# A nanobody interface on a Planctopirus BON domain protein

The target is a BON domain-containing protein from Planctopirus, and the sequence used may cover just one domain of it.

Target sequence: MNRQSECQSERAIASMVPIDLPELTDLVTRRLYGSVRGIRVLRSSTHLLIHGRTDSYYIKQLAQSVLLEYADGVPVINKIRVF

The site consists mostly of strands and loops, where basic side chains lie among hydrophobic ones. The binder is a 125-residue nanobody that meets it through CDR2 and CDR3.

Starting binder: QVQLVESGGGSVQAGGSLRLSCAASGSTVSNYDFGWFRQAPGKEREGVAALSTLDGFGYYANSVKGRFTVSLDNAKNTVYLQMNSLKPEDTALYYCAAEDPLSTESDFQNDFQYWGQGTQVTVSA

Predicted structure:
């Protein structure tokens, strides 16, 4: 029972994402190249939440997809407003 | 959790100014995002302005851009709507509303969970 699978180790490491929320916010902002203004990533006990503003529903959904790449299975609530 | 009370409404002639206040209690304003809404008689409620307290940025409906400014005073736990160059079509009942940015509630018609009772603004020609 001493097998440590590479998959188990990788999942454990990934579930302990080291990026703090301001750094994650900056990373998502850069990936979207200014297409969502005022991006802020927040974390509740159960979800990641993304706030911001854009004029495109497509871009709103793209922002969620980008955040999910770092979410490690944590559910995301998309609170970006389209104006 | 947060309670909101609007004030500063009244009657003014066209071209005049008013400042609406939204005093918050039960929690600090820095914990919420805010919106100002208005409803004229016989019309649906419409968004007028919003403030993200996370980045301090205000958003405005096209009908009020350049005339209205939203702001925050943390020390007074109050959100403001400065309304300049008022027009008769600005006549309405004005509401302050708040959303907890951590809330997972998702209401299609309204992301804002907390509402004041409103303050009347009347603009005479």
């Amino acid at each position: 029972m001493n097998r440590q699978s590479e998959c188990q180790s990788e999942r454990a490491i990934a579930s302990m994402v080291p990026i703090d929320l301001p750094e994650l916010t900056d990373l998502v902002t850069r990936r979207l190249y200014g297409s969502v203004r005022g991006i802020r990533v927040l974390r509740s006990s159960t979800h990641l939440l993304i706030h911001g503003r854009t004029d495109s529903y497509y871009i709103k959904q793209l922002a969620q997809s980008v955040l999910l790449e770092y979410a490690d299975g944590v559910p995301v609530i998309n609170k970006i407003r389209v104006f | 959790q947060v309670q909101l009370v609007e004030s500063g409404g009244g009657s003014v002639q066209a071209g005049g100014s008013l400042r609406l206040s939204c005093a918050a209690s039960g929690s600090t304003v820095s914990n919420y995002d805010f919106g100002w809404f208005r409803q004229a008689p016989g019309k649906e409620r419409e968004g007028v302005a919003a403030l993200s307290t996370l980045d301090g940025f205000g958003y405005y409906a096209n009908s009020v851009k350049g005339r209205f400014t939203v702001s925050l005073d943390n020390a007074k736990n109050t959100v403001y709507l400065q309304m300049n160059s008022l027009k008769p079509e600005d006549t309405a009942l004005y509401y302050c509303a708040a959303e907890d940015p951590l809330s997972t509630e998702s209401d299609f018609q309204n992301d804002f969970q907390y509402w004041g009772q409103g303050t009347q603004v009347t603009v005479s020609a």

Numbering runs sequentially along each chain and follows no antibody scheme. All structures and outcomes here come from computation, not experiment. Each trial makes substitutions in the binder and compares the result with the parent, the best design so far.

## CDR3 and the base of CDR2

Trial 1 is P101I. Binder Pro101 makes a backbone hydrogen bond to target His51. Neither the parent nor the variant is predicted to be the better binder, so the parent stays. Ile101 keeps the bond and adds side-chain packing against His51. Binder Leu54 also reaches His51, and binder Asp100 gains a backbone bond to target Lys79, but binder Glu99 loses its salt bridge to target Arg81. The gains and the loss may cancel.

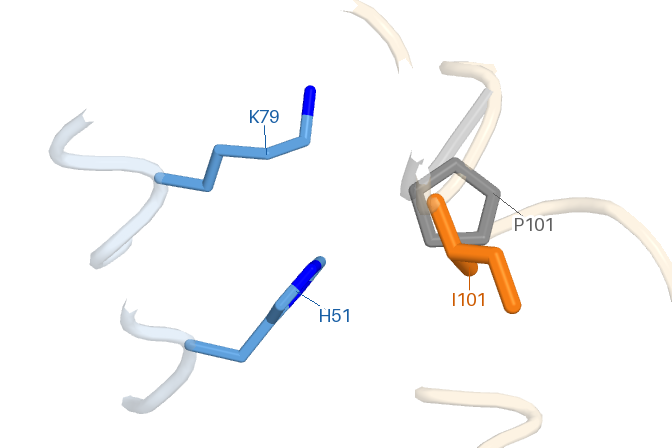
P101I near target His51 and Lys79, with the old binder overlaid on the new pose, the old side chain gray, the new one orange and target residues blue. The close-ups each come from a single predicted structure, whose polar contacts are dashed; the text counts only contacts that most of the models share.

Trial 2 is T104N+E105I. Binder Thr104 rests against target His47 and Ile77, while binder Glu105 grazes target Lys79. The result is a looser predicted binder than the parent and is set aside. It cannot be placed reliably on the target. Asparagine may be too polar beside Ile77, or removing an acid near Lys79 may be costly.

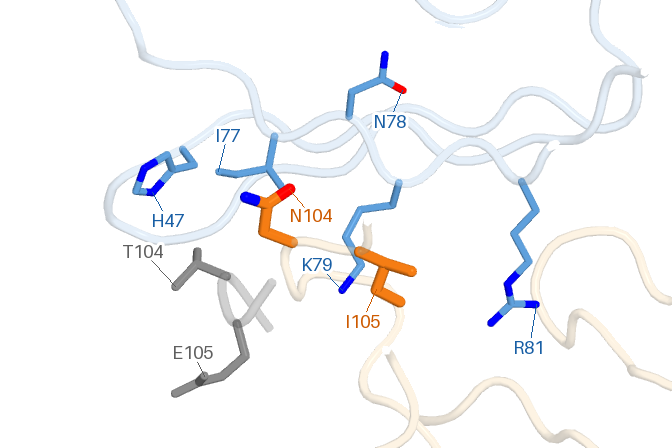
T104N+E105I overlaid on the parent's pose, near target His47, Ile77 and Lys79.

Trial 3 is A50Y. Binder Ala50, at the base of CDR2, makes only slight contact with target Arg81. Predicted binding is diminished, and the parent stays. No dependable complex emerges, but this lone substitution suggests that there is too little room for a large ring.

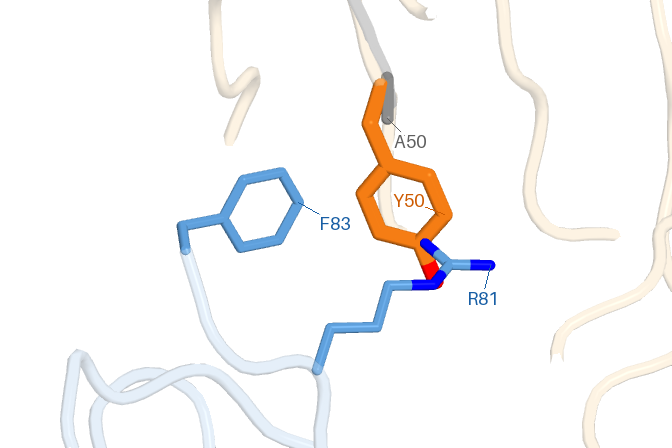
A50Y overlaid on the parent's pose, near target Arg81 and Phe83.

Trial 4 is S103R+T104L. Binder Ser103 bonds through its backbone to target Lys79, and binder Thr104 contacts target His47 and Ile77. Given this pair, the binder will likely bind far worse, so it is dropped. Its placement is uncertain. An arginine near Lys79 could be repelled, although leucine's shape may also contribute.

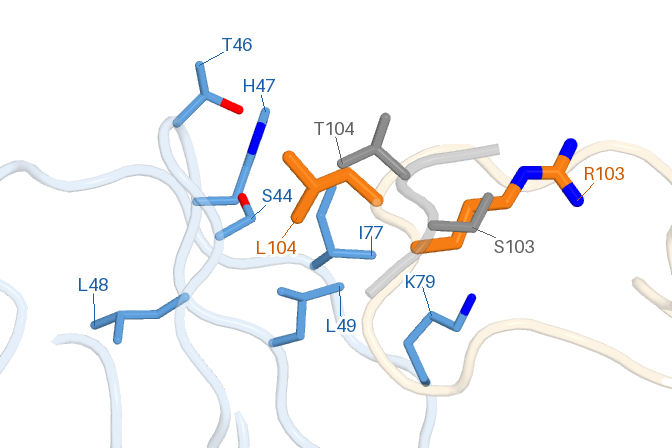
S103R+T104L overlaid on the parent's pose, near target His47, Ile77 and Lys79.

## The two loops across the site

Trial 5 is A50D+Y59T+P101S+L102T. Binder Ala50 skims target Arg81, and binder Tyr59 lies against target Arg53 and Phe83. Binder Pro101 bonds to target His51, and binder Leu102 meets target Leu42. The modelled interaction is undermined, and the parent stays. No binding mode is convincing, perhaps because both loops trade nonpolar surface for small polar groups.

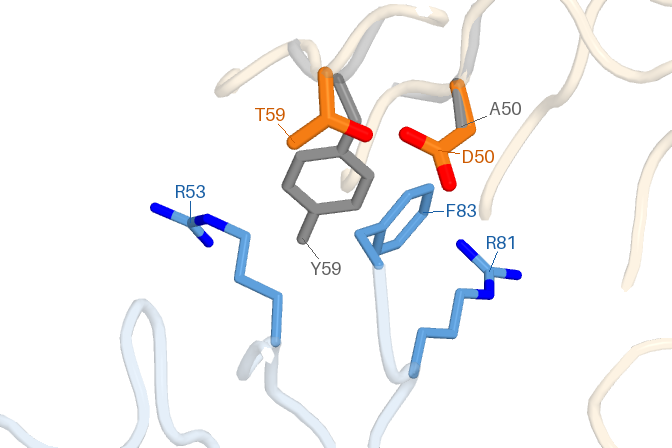
A50D and Y59T overlaid on the parent's pose, near target Arg53, Arg81 and Phe83.

Trial 6 is Y59R+D100N+L102I+T104R. Binder Tyr59, Leu102 and Thr104 still have their starting contacts, and binder Asp100 brushes target Lys79. After these substitutions, the binder likely binds far more loosely and is discarded. The complex is poorly defined. Adding arginines while removing an acid plausibly suits this basic surface badly.

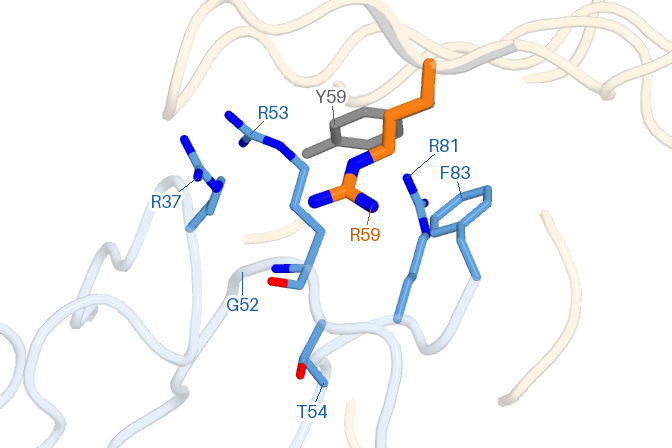
Y59R overlaid on the parent's pose, near target Arg53, Arg81 and Phe83.

Trial 7 is S52Q+F57Y+P101I+S106D. Of the old residues, only binder Pro101 has a steady contact, its bond to target His51. Between parent and variant, the better predicted binder is the variant, which becomes the parent.

The pose shifts. Binder Gln52 hydrogen-bonds to target Arg53 and the backbone of target Gly38, while binder Tyr57 lies against Arg53. Binder Leu54 gains a backbone bond to target Arg40, the contact changes of trial 1 recur, and binder Asp106 has no steady partner. Since P101I alone makes little difference, the new CDR2 contacts are a plausible source of the gain, though no variant isolates them.

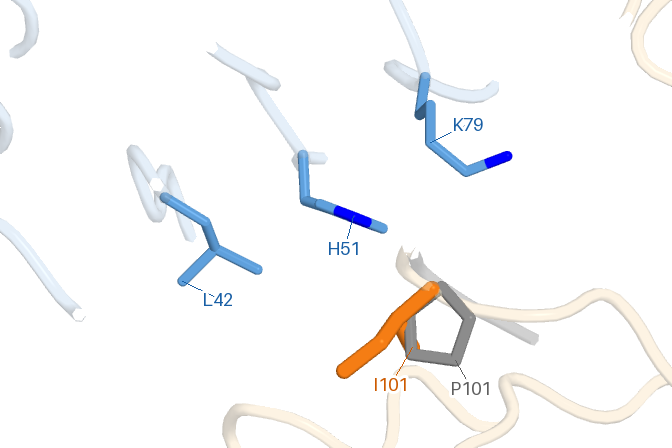
P101I with target Leu42, His51 and Lys79.

Trial 8 is Q52F+L54V+D107G+F112S. Binder Gln52 bonds to target Gly38 and Arg53, and binder Leu54 contacts target Arg40, Leu42 and His51. Binder Asp107 makes a backbone bond to target Lys60, and binder Phe112 leans on target Arg81. This combination is predicted to bind far more loosely and is not kept. It has no trustworthy pose, possibly because it removes glutamine's hydrogen-bonding group and shrinks packing side chains at once.

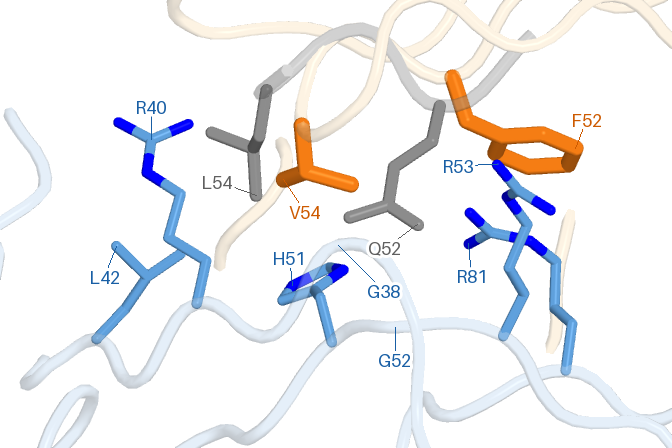
Q52F and L54V with target Gly38, Arg40, Leu42, His51 and Arg53.

## Positions around the edge of the site

Trial 9 is G58T. Binder Gly58 has no steady target contact. Predicted binding is enhanced, and the variant becomes the parent. Thr58 has no steady contact either, but its neighbours rearrange. Binder Ala50 and Tyr57 now meet target Phe83, and binder Gln52 switches its bond from the backbone of target Gly38 to that of Gly52. Binder Leu54 loses its bond to target Arg40, and binder Tyr59 leaves target Arg53. Replacing flexible glycine with a branched residue may settle CDR2 into a better-fitting shape.

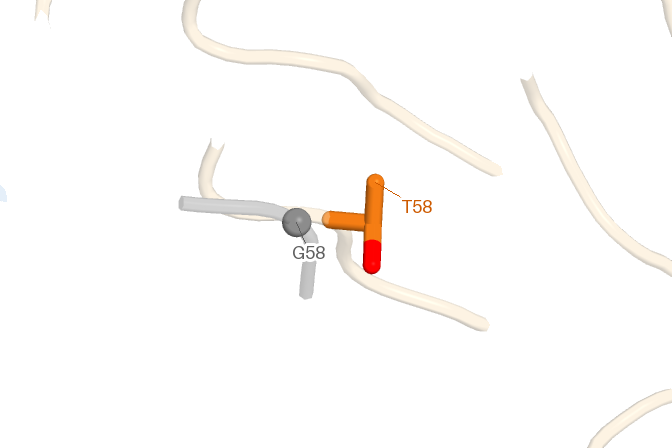
G58T, with no target residue close enough to be drawn.

Trial 10 is D107L. In this parent, binder Asp107 has no lasting target contact. With leucine there, the binder will likely bind far worse, so the parent stays. The variant cannot be positioned with confidence, and the contacts do not explain why. Aspartate may support the shape of CDR3 or supply useful negative charge.

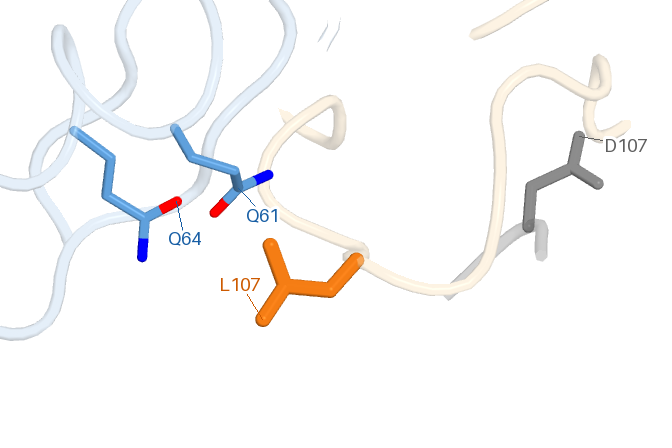
D107L overlaid on the parent's pose, near target Gln61 and Gln64.

Trial 11 is A50M+E99Y. Binder Ala50 touches target Phe83, and binder Glu99 forms a salt bridge with target Lys79. The predicted interaction is severely undermined, and the pair is dropped. No reliable arrangement is found. Tyrosine cannot make the salt bridge, and methionine may crowd position 50.

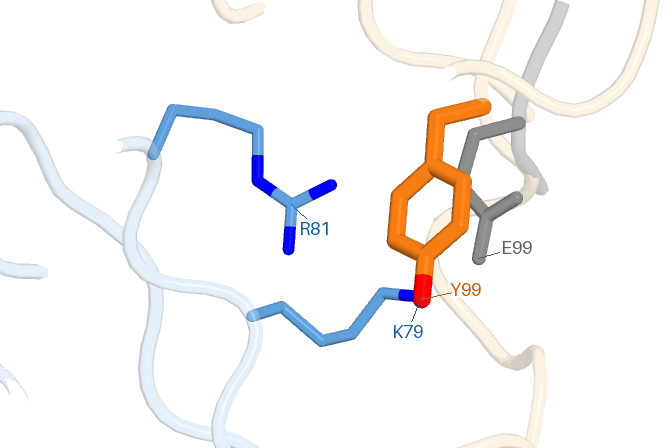
E99Y with target Lys79 and Arg81.

## Contacts along the target's Arg53, Ile77, Arg81 and Phe83

Trial 12 is Q52E+Y57G. Binder Gln52 bonds to target Gly52 and Arg53, while binder Tyr57 lies against target Arg53 and Phe83. After this change, the binder likely binds far more loosely, and the parent stays. Glu52 forms a salt bridge with Arg53 but loses the Gly52 bond, and Gly57 hardly reaches Arg53. Binder Asp111 also loses its backbone bond to target Arg81. The new charge pair apparently cannot offset the missing ring and hydrogen bonds.

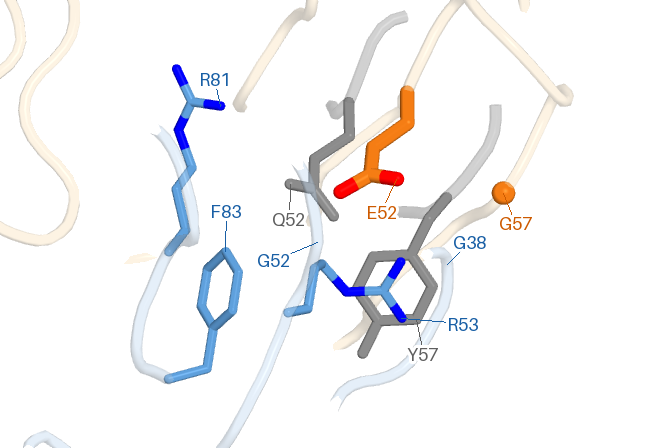
Q52E+Y57G with target Gly52, Arg53 and Phe83.

Trial 13 is T104I+F112Y. Binder Thr104 sits against target His47 and Ile77, and binder Phe112 against target Arg81. Of the two designs, the variant is the better predicted binder and becomes the parent. Both new residues keep the same partners. Isoleucine retains threonine's branching with more nonpolar surface for Ile77, and tyrosine offers Arg81 a more polar ring. Either could account for the gain.

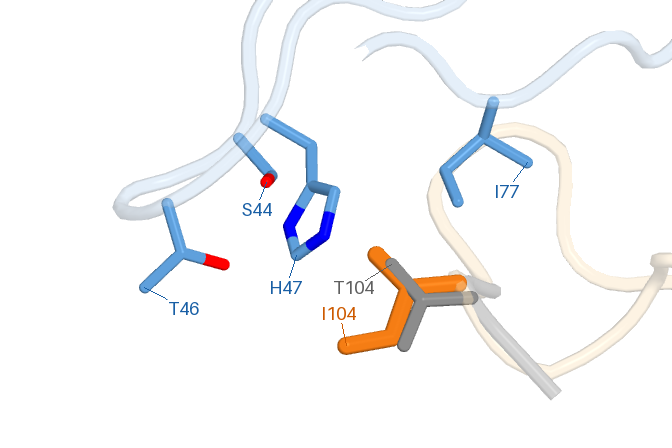
T104I with target Ser44, Thr46, His47 and Ile77.

Trial 14 is A50F+Y59S. Binder Ala50 and Tyr59 both contact target Phe83. The resulting binder is predicted to be far looser and is set aside. Ser59 still touches Phe83, but Phe50 finds no steady partner. Binder Asp33 gains a salt bridge to target Arg81, while binder Asn110 and Asp111 lose their bonds to Arg81, and Asn110 its bond to target Val82. Bulk at 50 or the missing ring at 59 may displace this part of CDR3.

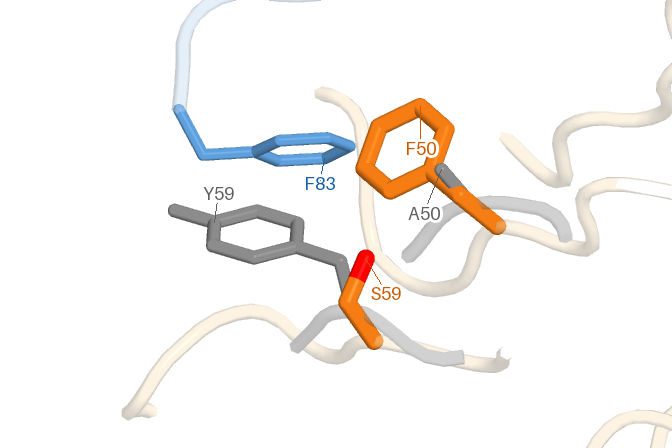
A50F+Y59S with target Phe83.

Trial 15 is Y57F+N110R. Binder Tyr57 contacts target Arg53 and Phe83, while binder Asn110 touches and hydrogen-bonds to target Arg81 and Val82. Predicted binding is roughly preserved, so the parent stays. Phe57 keeps both partners, suggesting that the hydroxyl is dispensable. Arg110 retains the backbone bond to Arg81 and touches target Lys79, but loses Val82 and brings positive charge near Lys79 and target Lys60. Binder Asp111 loses its bond to Arg81, while binder Glu99 regains its salt bridge there, perhaps compensating.

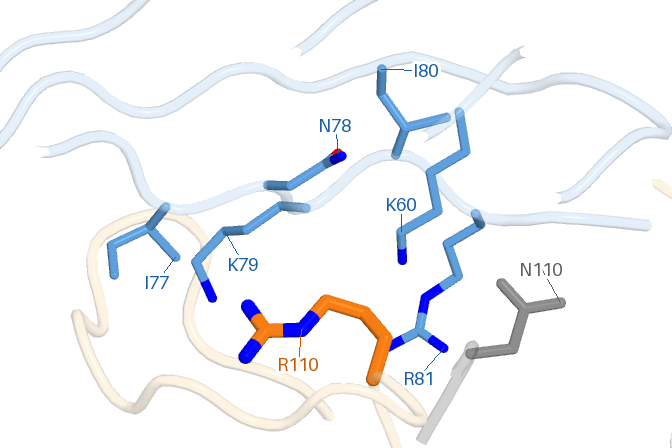
N110R near target Lys60, Lys79 and Arg81, with the old binder overlaid on the new pose.

Trial 16 is A50I+D55T+Y59L+E99F. Binder Ala50 and Tyr59 touch target Phe83, while binder Asp55 and Glu99 form salt bridges with target Arg53 and Lys79, respectively. Given these substitutions, the binder will likely bind far worse, and they are dropped. The pose is unresolved. Removing both acids is a plausible cause, though the changes beside Phe83 may share responsibility.

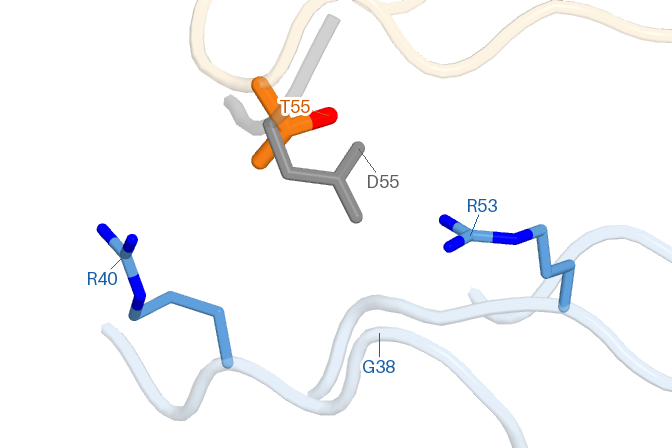
D55T overlaid on the parent's pose, near target Gly38, Arg40 and Arg53.

Trial 17 is Y57H. Binder Tyr57 spans target Arg53 and Phe83. The modelled interaction is greatly undermined, and the parent stays. His57 touches and hydrogen-bonds to Arg53 but no longer reaches Phe83. Its smaller, more polar ring seems unable to bridge them as tyrosine and phenylalanine do.

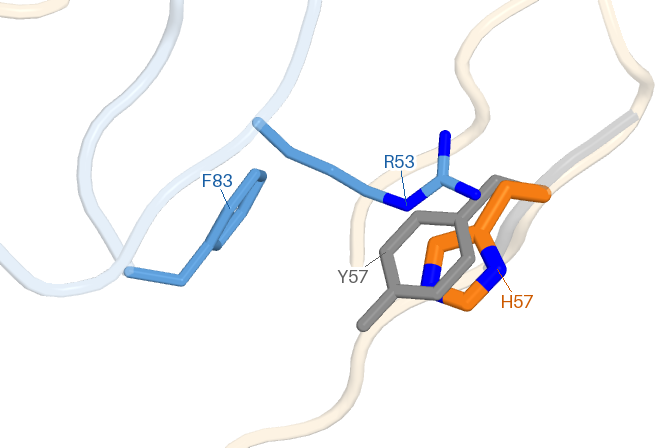
Y57H with target Arg53 and Phe83.

## The whole interface

The best design comes from trial 13 and carries S52Q+F57Y+G58T+P101I+T104I+S106D+F112Y. It is predicted to bind far better than the starting binder, with a confidently modelled interface.

Final binder: QVQLVESGGGSVQAGGSLRLSCAASGSTVSNYDFGWFRQAPGKEREGVAALQTLDGYTYYANSVKGRFTVSLDNAKNTVYLQMNSLKPEDTALYYCAAEDILSIEDDFQNDYQYWGQGTQVTVSA

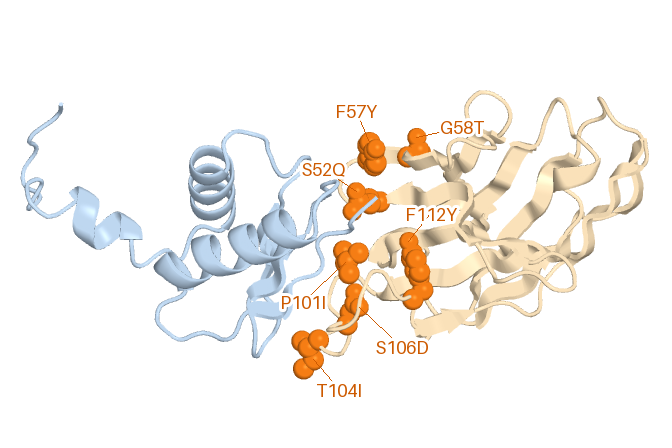
The whole final complex, with the target pale blue, the binder pale orange and side chains that differ from the start as orange spheres.

In CDR2, the predictions favor tyrosine or phenylalanine at binder position 57, spanning target Arg53 and Phe83. They favor a small residue at 50, threonine over glycine at 58, and keeping Tyr59 beside Phe83. Binder Gln52 and Asp55 give Arg53 polar partners, and binder Glu99 pairs with target Lys79.

The favored design covers target Leu42 and His51 with binder Leu54 and Ile101, with binder Leu102 also against Leu42. Binder Ile104 meets target His47 and Ile77, and binder Tyr112 meets target Arg81. The backbones of binder residues 100, 101, 103, 110 and 111 hydrogen-bond to target His51, Lys79 and Arg81, so the shape of CDR3 probably matters alongside its side chains.

Single substitutions argue against tyrosine at binder position 50, histidine at 57 and leucine at 107. Less certainly, since the evidence comes from combined substitutions, the predictions disfavor shrinking the packing residues, removing the acids that pair with the target, and adding arginine at binder positions 59, 103 or 104.